Student: How does a small protein grip a surface where exposed rings, which water solvates poorly, lie among charged and polar groups that are costly to bury? That is the problem at this site on a YgjP-like metallopeptidase domain-containing protein from Cyanobacteriota.

The target is: MVESRLIKGQLVELPQYRVRESIKAKHVSLKMTVQGGLEVIIPRGFDQSRIPEILQTKQSWIERTIDRLEAQRQQFETSPALPEQLALRAINQLWEIEYQPTGFSRVTLTEKGKSKLILRGNTNNEELCRALLQEWLTHKAYQRLVPWLWSISQELDLPFHKASIRGQKTLWASCSQQCNISLNYKLLFLPPELVRYVFVHELCHTVHLNHSARFWALVEEKDPTYKAIDKELRKSSHYVPGWLEMPGLKD

The starting minibinder is: MLDLSGKTPEEVKKIFREFLKKYPTAREFFEYLKKNGLLLDEDVMNGFFRAMTKEERKEFMEVIEEYD

Modelled complex:
């Protein structure tokens, strides 16, 4: 693991990297994460002695990516450990969160009216509070997103079998071959137009499971503005608060 | 006890229609589901949503929004 950039913010030499051979890889690719550093993914049989040359040609990408990840890491580390509010843009709700520490070892979560959550008990235990908030979000998502999906399904005449709420790390939603749709509770943080687009996208998978030309033709039929909204969705991870994992949409 | 697991879509629709005889408004149906802890039961709720008409889903959505 190369640490020169993360500690000092200087890149003097090519960074240390890990190599992973992927049977499915057709080209050399680079991935970089805050925790895992630089990973070079190679096809089977690739001449590893060529990796330093490739990294040299990618030096400015590596430098920009290190800077971006370090800025992101600093923002995450300075974020509040526990949230003071939840902005549920998908359903136009703002919830305030009040933490009431007591001597009890457990934490309870209760709603006060339609706009406040009270966490009471061992509120210094961030993991317990985070778990309760995630559970509450999951229930809220099931209550509000699943019926909405059924409504869009009927509007577009794109039936599906059933919907579930999950907390996927990397996906907003998915659709199985049996037309079972899984929705991420984190969709609650997105503007409603992006949520609707996720629904349209997944409902089209009940007809075309792969991202073929026919799939995208159907998406365009159901949402003629899809190119712009899909582009916005790909930039939407910033809506998810830093105290939660950030999902992506799988292609 | 209401258990929709293993039932065909037509069987679920029949069960839903029998429930509407007892709970004819969306509010009454919602209150039944809430009282019996069924609002978060995936099989039950997906089954009922699948059995609902467009108008029934709209009315039920309005009740959900009112209670939320």
């Amino acid at each position: 693991m190369v640490e020169s950039r993360l500690i000092k913010g200087q890149l003097v030499e090519l960074p240390q990297y890990r190599v992973r051979e992927s049977i499915k890889a057709k080209h050399v690719s680079l991935k970089m994460t805050v925790q895992g550093g630089l990973e070079v993914i190679i096809p089977r049989g690739f001449d590893q002695s060529r990796i330093p040359e490739i990294l040299q040609t990618k030096q400015s990408w590596i430098e920009r990516t290190i800077d971006r990840l370090e800025a992101q890491r600093q923002q995450f580390e300075t974020s509040p450990a526990l949230p003071e509010q939840l902005a549920l843009r998908a359903i136009n709700q703002l919830w305030e969160i009040e933490y009431q520490p007591t001597g009890f070892s457990r934490v309870t979560l209760t709603e006060k009216g339609k706009s406040k959550l009270i966490l009471r008990g061992n509120t210094n235990n961030e993991e317990l509070c985070r778990a309760l908030l995630q559970e509450w979000l999951t229930h809220k998502a099931y209550q509000r997103l699943v019926p909405w999906l059924w409504s869009i399904s009927q509007e577009l005449d794109l039936p599906f079998h059933k919907a579930s709420i999950r907390g996927q790390k990397t996906l907003w939603a998915s659709c199985s071959q049996q037309c079972n749709i899984s929705l991420n509770y984190k969709l609650l943080f997105l503007p409603p137009e992006l949520v609707r687009y996720v629904f349209v996208h997944e409902l089209c998978h009940t007809v075309h499971l792969n991202h073929s030309a026919r799939f995208w033709a159907l998406v365009e039929e159901k949402d003629p503005t899809y190119k712009a909204i899909d582009k916005e969705l790909r930039k939407s991870s910033h809506y998810v608060p830093g105290w939660l994992e950030m999902p992506g949409l799988k292609d | 006890m209401l258990d929709l697991s293993g039932k065909t879509p037509e069987e679920v629709k029949k069960i839903f229609r029998e429930f509407l005889k007892k709970y004819p408004t969306a509010r009454e149906f919602f209150e039944y589901l809430k009282k019996n802890g069924l609002l978060l039961d995936e099989d039950v709720m997906n089954g009922f949503f699948r059995a609902m008409t467009k108008e029934e889903r709209k009315e039920f959505m309005e009740v959900i929004e009112e209670y939320d």

Tutor: It has to cover the rings while leaving the polar groups with partners. Every structure and binding effect here is computed rather than measured. Positions up to 68 are the binder's, and all higher numbers are the target's.

Student: Does I64S, in helix 4, weaken or strengthen the association with the target?

Tutor: It weakens it, in the prediction. Isoleucine rests against the target's Q143 and P147, whereas serine hydrogen-bonds to Q143 and leaves P147. The new bond probably fails to repay the lost nonpolar contact. The starting design remains the running best.

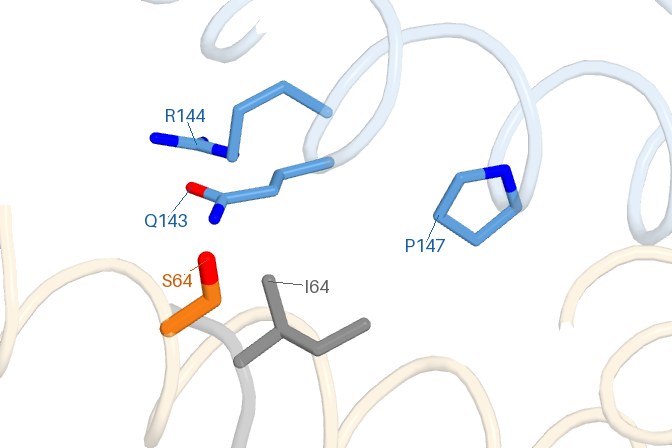
I64S beside Q143, R144 and P147, with the old side chain gray, the new one orange and target residues blue. Only one of the repeated predictions is pictured each time, with dashes for its possible hydrogen bonds; the text follows the consensus of the predictions, so the two can differ.

Student: What's the verdict on K54Y, also in helix 4?

Tutor: Unfavourable, with weaker predicted binding. Like lysine, tyrosine lies against the target's Q154, and its backbone adds a hydrogen bond there. Elsewhere, binder M45 loses touch with target Y142, but the contacts don't clearly explain the decline. K54 stays.

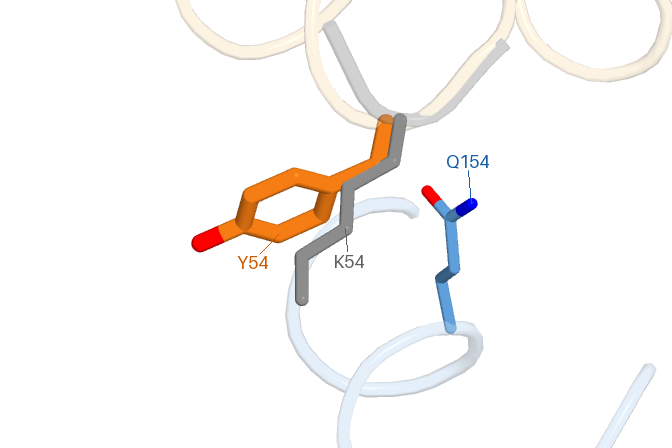
K54Y beside the target's Q154.

Student: How does E42P/R50G/K54P/D68R look for binding?

Tutor: Very poor: predicted binding deteriorates sharply, and the binder cannot be placed reliably. Originally, E42 pairs with target R166, R50 bonds to the backbone of H161, K54 meets Q154, and D68 pairs with K140 and R144. Proline and glycine may destabilize helices 3 and 4, while arginine at the tail would face positive charges. No single cause is isolated, and the set is dropped.

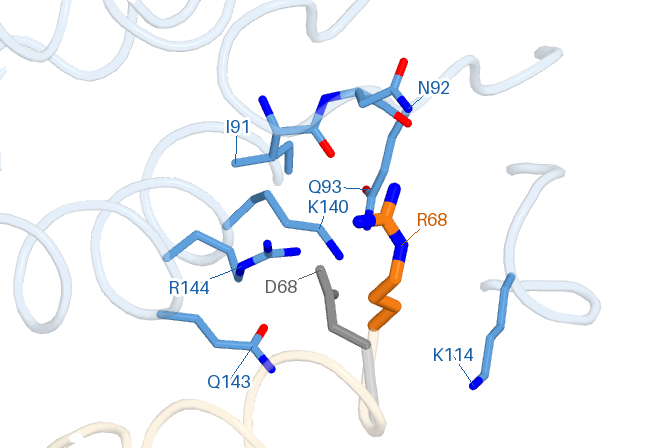
D68R laid onto the earlier pose, near target residues including Q93, K140 and R144.

Student: Does M61L, in helix 4, weaken or strengthen the association?

Tutor: Neither: predicted binding is about the same. Both side chains sit against the target's P147, so either nonpolar group seems adequate. The running best keeps methionine.

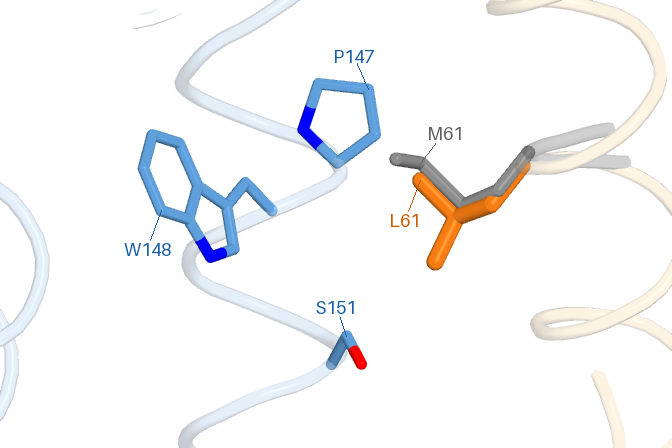
M61L with the target's P147, W148 and S151.

Student: What's the verdict on K34L, in helix 2?

Tutor: Favourable: modelled binding improves. Lysine has no lasting target contact, but leucine settles against Q143. Binder M45 also shifts from target Y142 to V146 and P147, and E42 gains a salt bridge to target K162. The benefit may come from the added contact or these rearrangements. This becomes the running best.

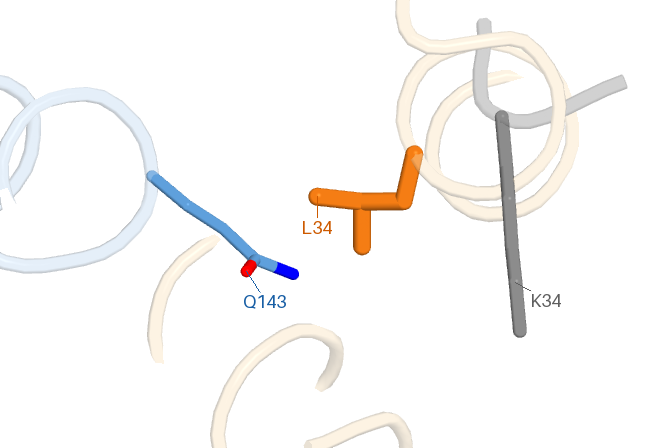
K34L near the target's Q143, with the old binder laid onto the new pose.

Student: How does N46M/R50E/R57E/E65D look?

Tutor: Very poor, with much weaker predicted binding and no trustworthy bound structure. In the running best, N46 in helix 3 hydrogen-bonds to the target's W150 and A163 backbone, and R50 to its H161 backbone. From helix 4, R57 bonds to Q154 and E65 pairs with R144. Methionine and charged glutamate side chains cannot donate hydrogen bonds, and aspartate has a shorter reach, so several links plausibly fail together. None of this is kept.

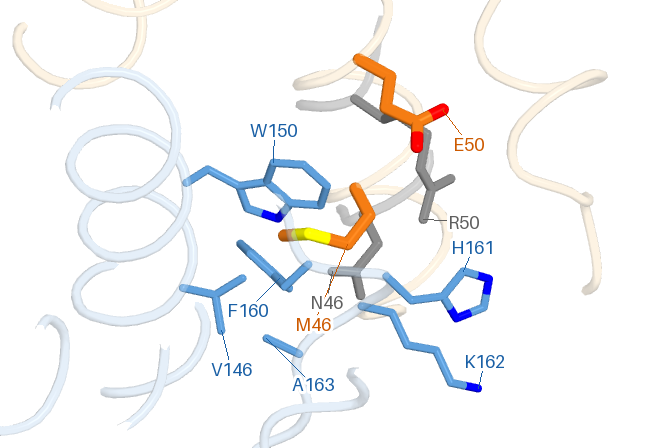
N46M/R50E laid onto the earlier pose, near target residues including W150, H161 and A163.

Student: Does L39F/L40R/E42R/F49H weaken or strengthen the association?

Tutor: It weakens it greatly in the model, and the binder sits differently. In the loop, position 39 moves from grazing target Y142 to meeting P147 and W150, while position 40 trades H139 for Y142. In helix 3, position 42 leaves K162 and S164 for P159, F160 and H161, and position 49 keeps W150 but loses P147. Added positive charge may suit this lysine- and arginine-bearing surface badly. The running best stands.

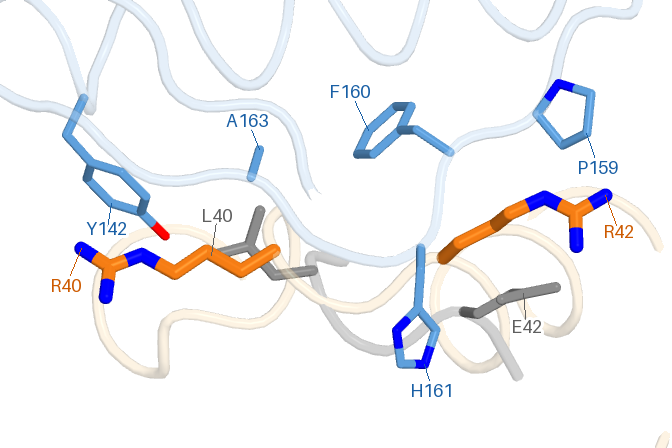
L40R/E42R near target residues including Y142, P159 and H161, with the old binder laid onto the new pose.

Student: What's the verdict on F30Y/L40M/F49Y/M61L?

Tutor: Favourable: computed binding improves, and all four are carried forward. In the loop, M40 keeps target H139 and adds Y142. In helix 3, Y49 keeps P147 and W150 and adds V146. Y30 in helix 2 now just brushes Q143, while L61 holds P147 but gives up W148. Broader coverage by M40 and Y49 is a reasonable explanation, especially as M61L alone is neutral on the starting design, but this round cannot assign credit.

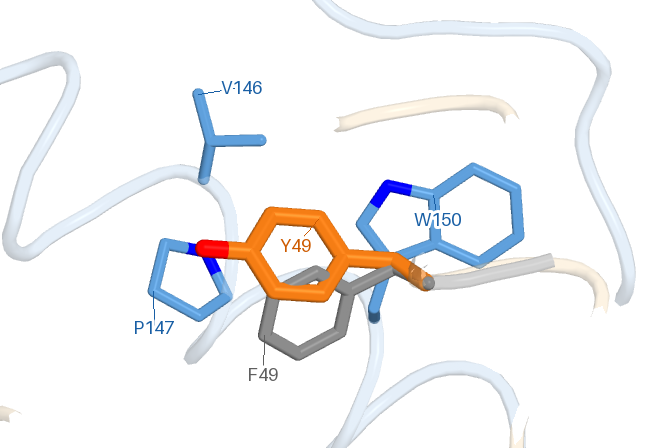
F49Y with the target's V146, P147 and W150.

Student: How does E42K/E65F look for binding?

Tutor: Very poor; expected binding falls steeply, with no dependable placement. Beforehand, E42 lies against the target's Y142 and S164, and E65 skims R144. Losing both acids and adding a lysine near target K162 probably spoils the charge match. Both glutamates stay.

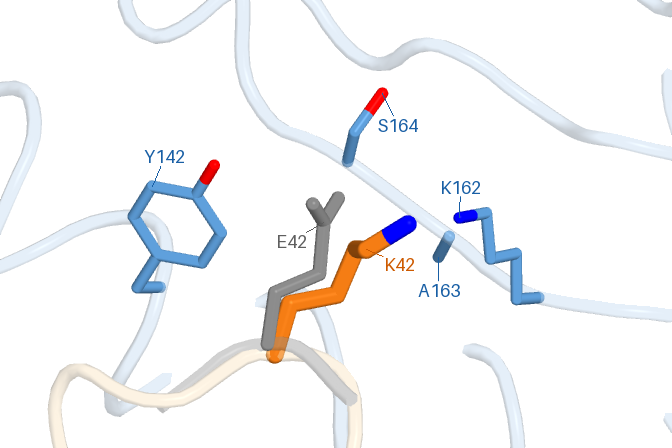
E42K laid onto the earlier pose, with the target's Y142, K162, A163 and S164.

Student: Does Y30H/E42P/E65D/E66S weaken or strengthen the association?

Tutor: It is predicted to weaken it severely, leaving the new contacts uncertain. In the running best, Y30 and E65 only graze the target, E42 meets Y142 and S164, and E66 bonds to K114 through its backbone. Proline could disturb helix 3, and two negative charges disappear, but those effects cannot be separated. The set is discarded.

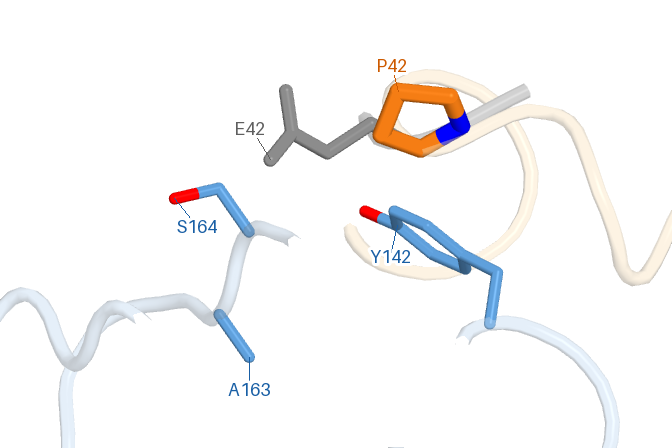
E42P with the target's Y142, A163 and S164.

Student: What's the verdict on N46D?

Tutor: Strongly unfavourable, with far weaker predicted binding. Asparagine nestles against the target's W150 and K162, hydrogen-bonding to W150 and the A163 backbone. Aspartate makes only glancing contacts with these residues and Y142. The two are nearly the same size, but the amide can both donate and accept hydrogen bonds, whereas the carboxylate only accepts and is harder to strip of water. That likely explains the loss, even with a lysine nearby. N46 stays.

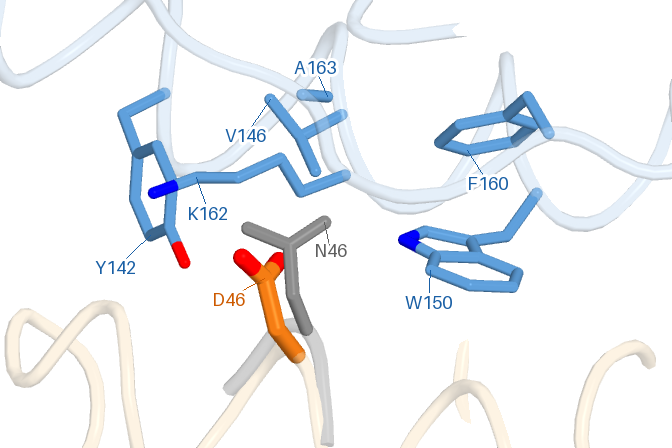
N46D among target residues including W150, K162 and A163.

Student: How does E42N/N46Y/K54V/R57L look?

Tutor: Very poor; modelled binding drops a long way. Y46 still bonds to the target's A163 backbone but loses W150. L57 touches Q154 without arginine's hydrogen bond, N42 loses S164, and binder D43 no longer pairs with target K162. New backbone bonds from V54 and M52 to Q154 apparently cannot compensate. This fits a need for asparagine at 46 without isolating it, and the running best is unchanged.

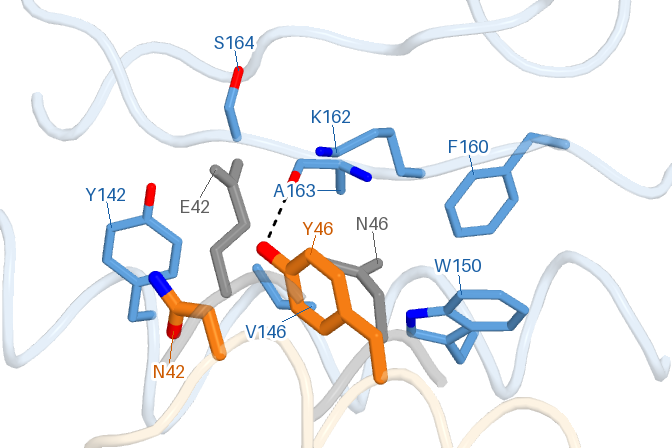
E42N/N46Y among target residues including Y142, W150, A163 and S164.

Student: Does M40H/I64Y weaken or strengthen the association?

Tutor: It weakens it, by the prediction. Methionine spans the target's H139 and Y142, while histidine hardly reaches H139. Position 64 moves from P147 to Q143, binder L61 also leaves P147, and D68 approaches the like charge of target E111. Uncovering the proline may contribute, as with I64S. Neither substitution is kept.

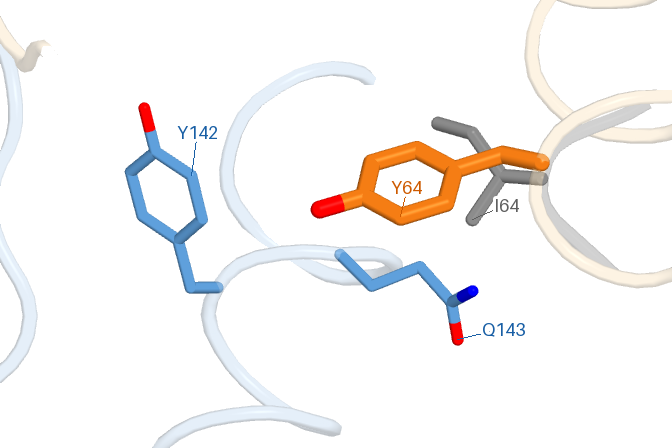
I64Y near the target's Y142 and Q143, with the old binder laid onto the new pose.

Student: What's the verdict on F16Y/L20R, in helix 1?

Tutor: Favourable: predicted binding improves, and the pair joins the running best. Neither position makes steady contact with the target before or after. Binder R57 gains a contact with target S151, but the interface doesn't really explain the result. An indirect effect on the binder's fold is possible.

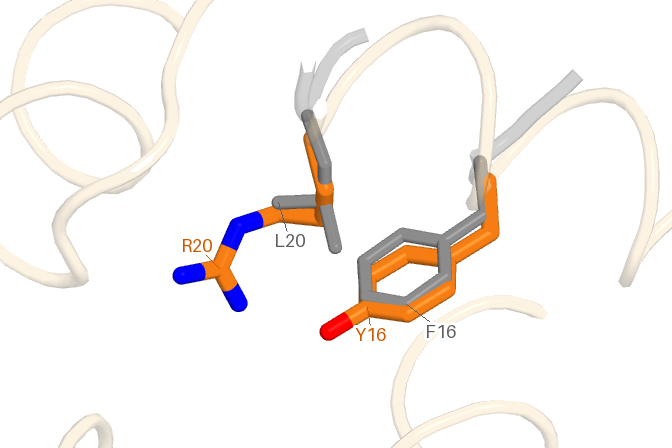
F16Y/L20R, with no target residue close enough to be drawn.

Student: How does E42K/R57K look for binding?

Tutor: Poor; computed binding deteriorates, so neither is kept. Position 42 trades target S164 for Y142. K57 retains W150 and the hydrogen bond to Q154 but loses S151, and binder E65 loses its salt bridge to target R144. Charge reversal at 42 is again a suspect, although it never appears alone.

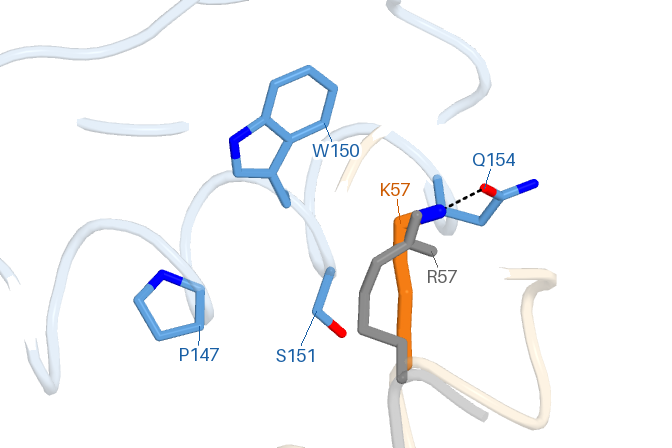
R57K with the target's P147, W150, S151 and Q154.

Student: Which design is best overall?

Tutor: The one carrying F16Y/L20R/F30Y/K34L/L40M/F49Y/M61L. It is predicted to bind far better than the start, with a confidently modelled interface.

Its sequence is: MLDLSGKTPEEVKKIYREFRKKYPTAREFYEYLLKNGLLMDEDVMNGFYRAMTKEERKEFLEVIEEYD

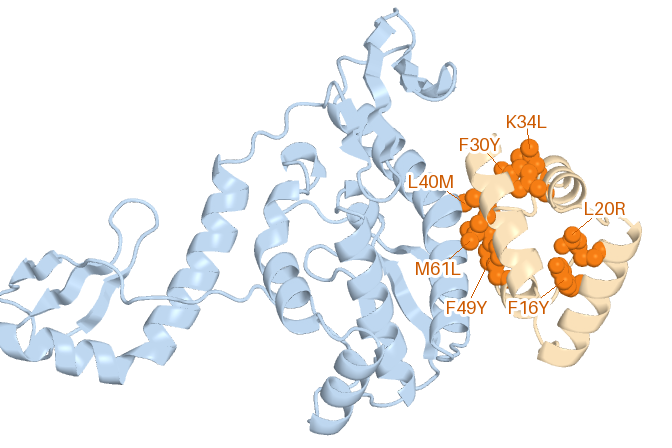
The final complex, with the target pale blue, the binder pale orange and side chains that differ from the start as orange spheres.

Student: So what does this target want from a binder?

Tutor: The predictions favour a small, neutral amide at 46, bonded to the target's W150 and A163 backbone. Around it, they favour broad nonpolar coverage: an aromatic ring at 49 over V146, P147 and W150, aliphatic side chains at 61 and 64 on P147, and leucine at 34, which can reach Q143. Methionine at 40 spans H139 and Y142, though its benefit, like that of Y49, is seen only in combination.

The favoured polar contacts come from arginines at 50 and 57, bonded to the target's H161 backbone and Q154, and from acids at 43, 65 and 68, paired with its K162, R144 and K140. Glutamate at 42 also seems worth keeping, since every combination that replaces it fares worse.

The predictions argue against aspartate at 46, serine at 64 and tyrosine at 54. With less certainty about individual causes, they also discourage uncovering the target's P147, putting proline or glycine in the contacting helices, and turning the binder's acids into positive charges that face the target's own.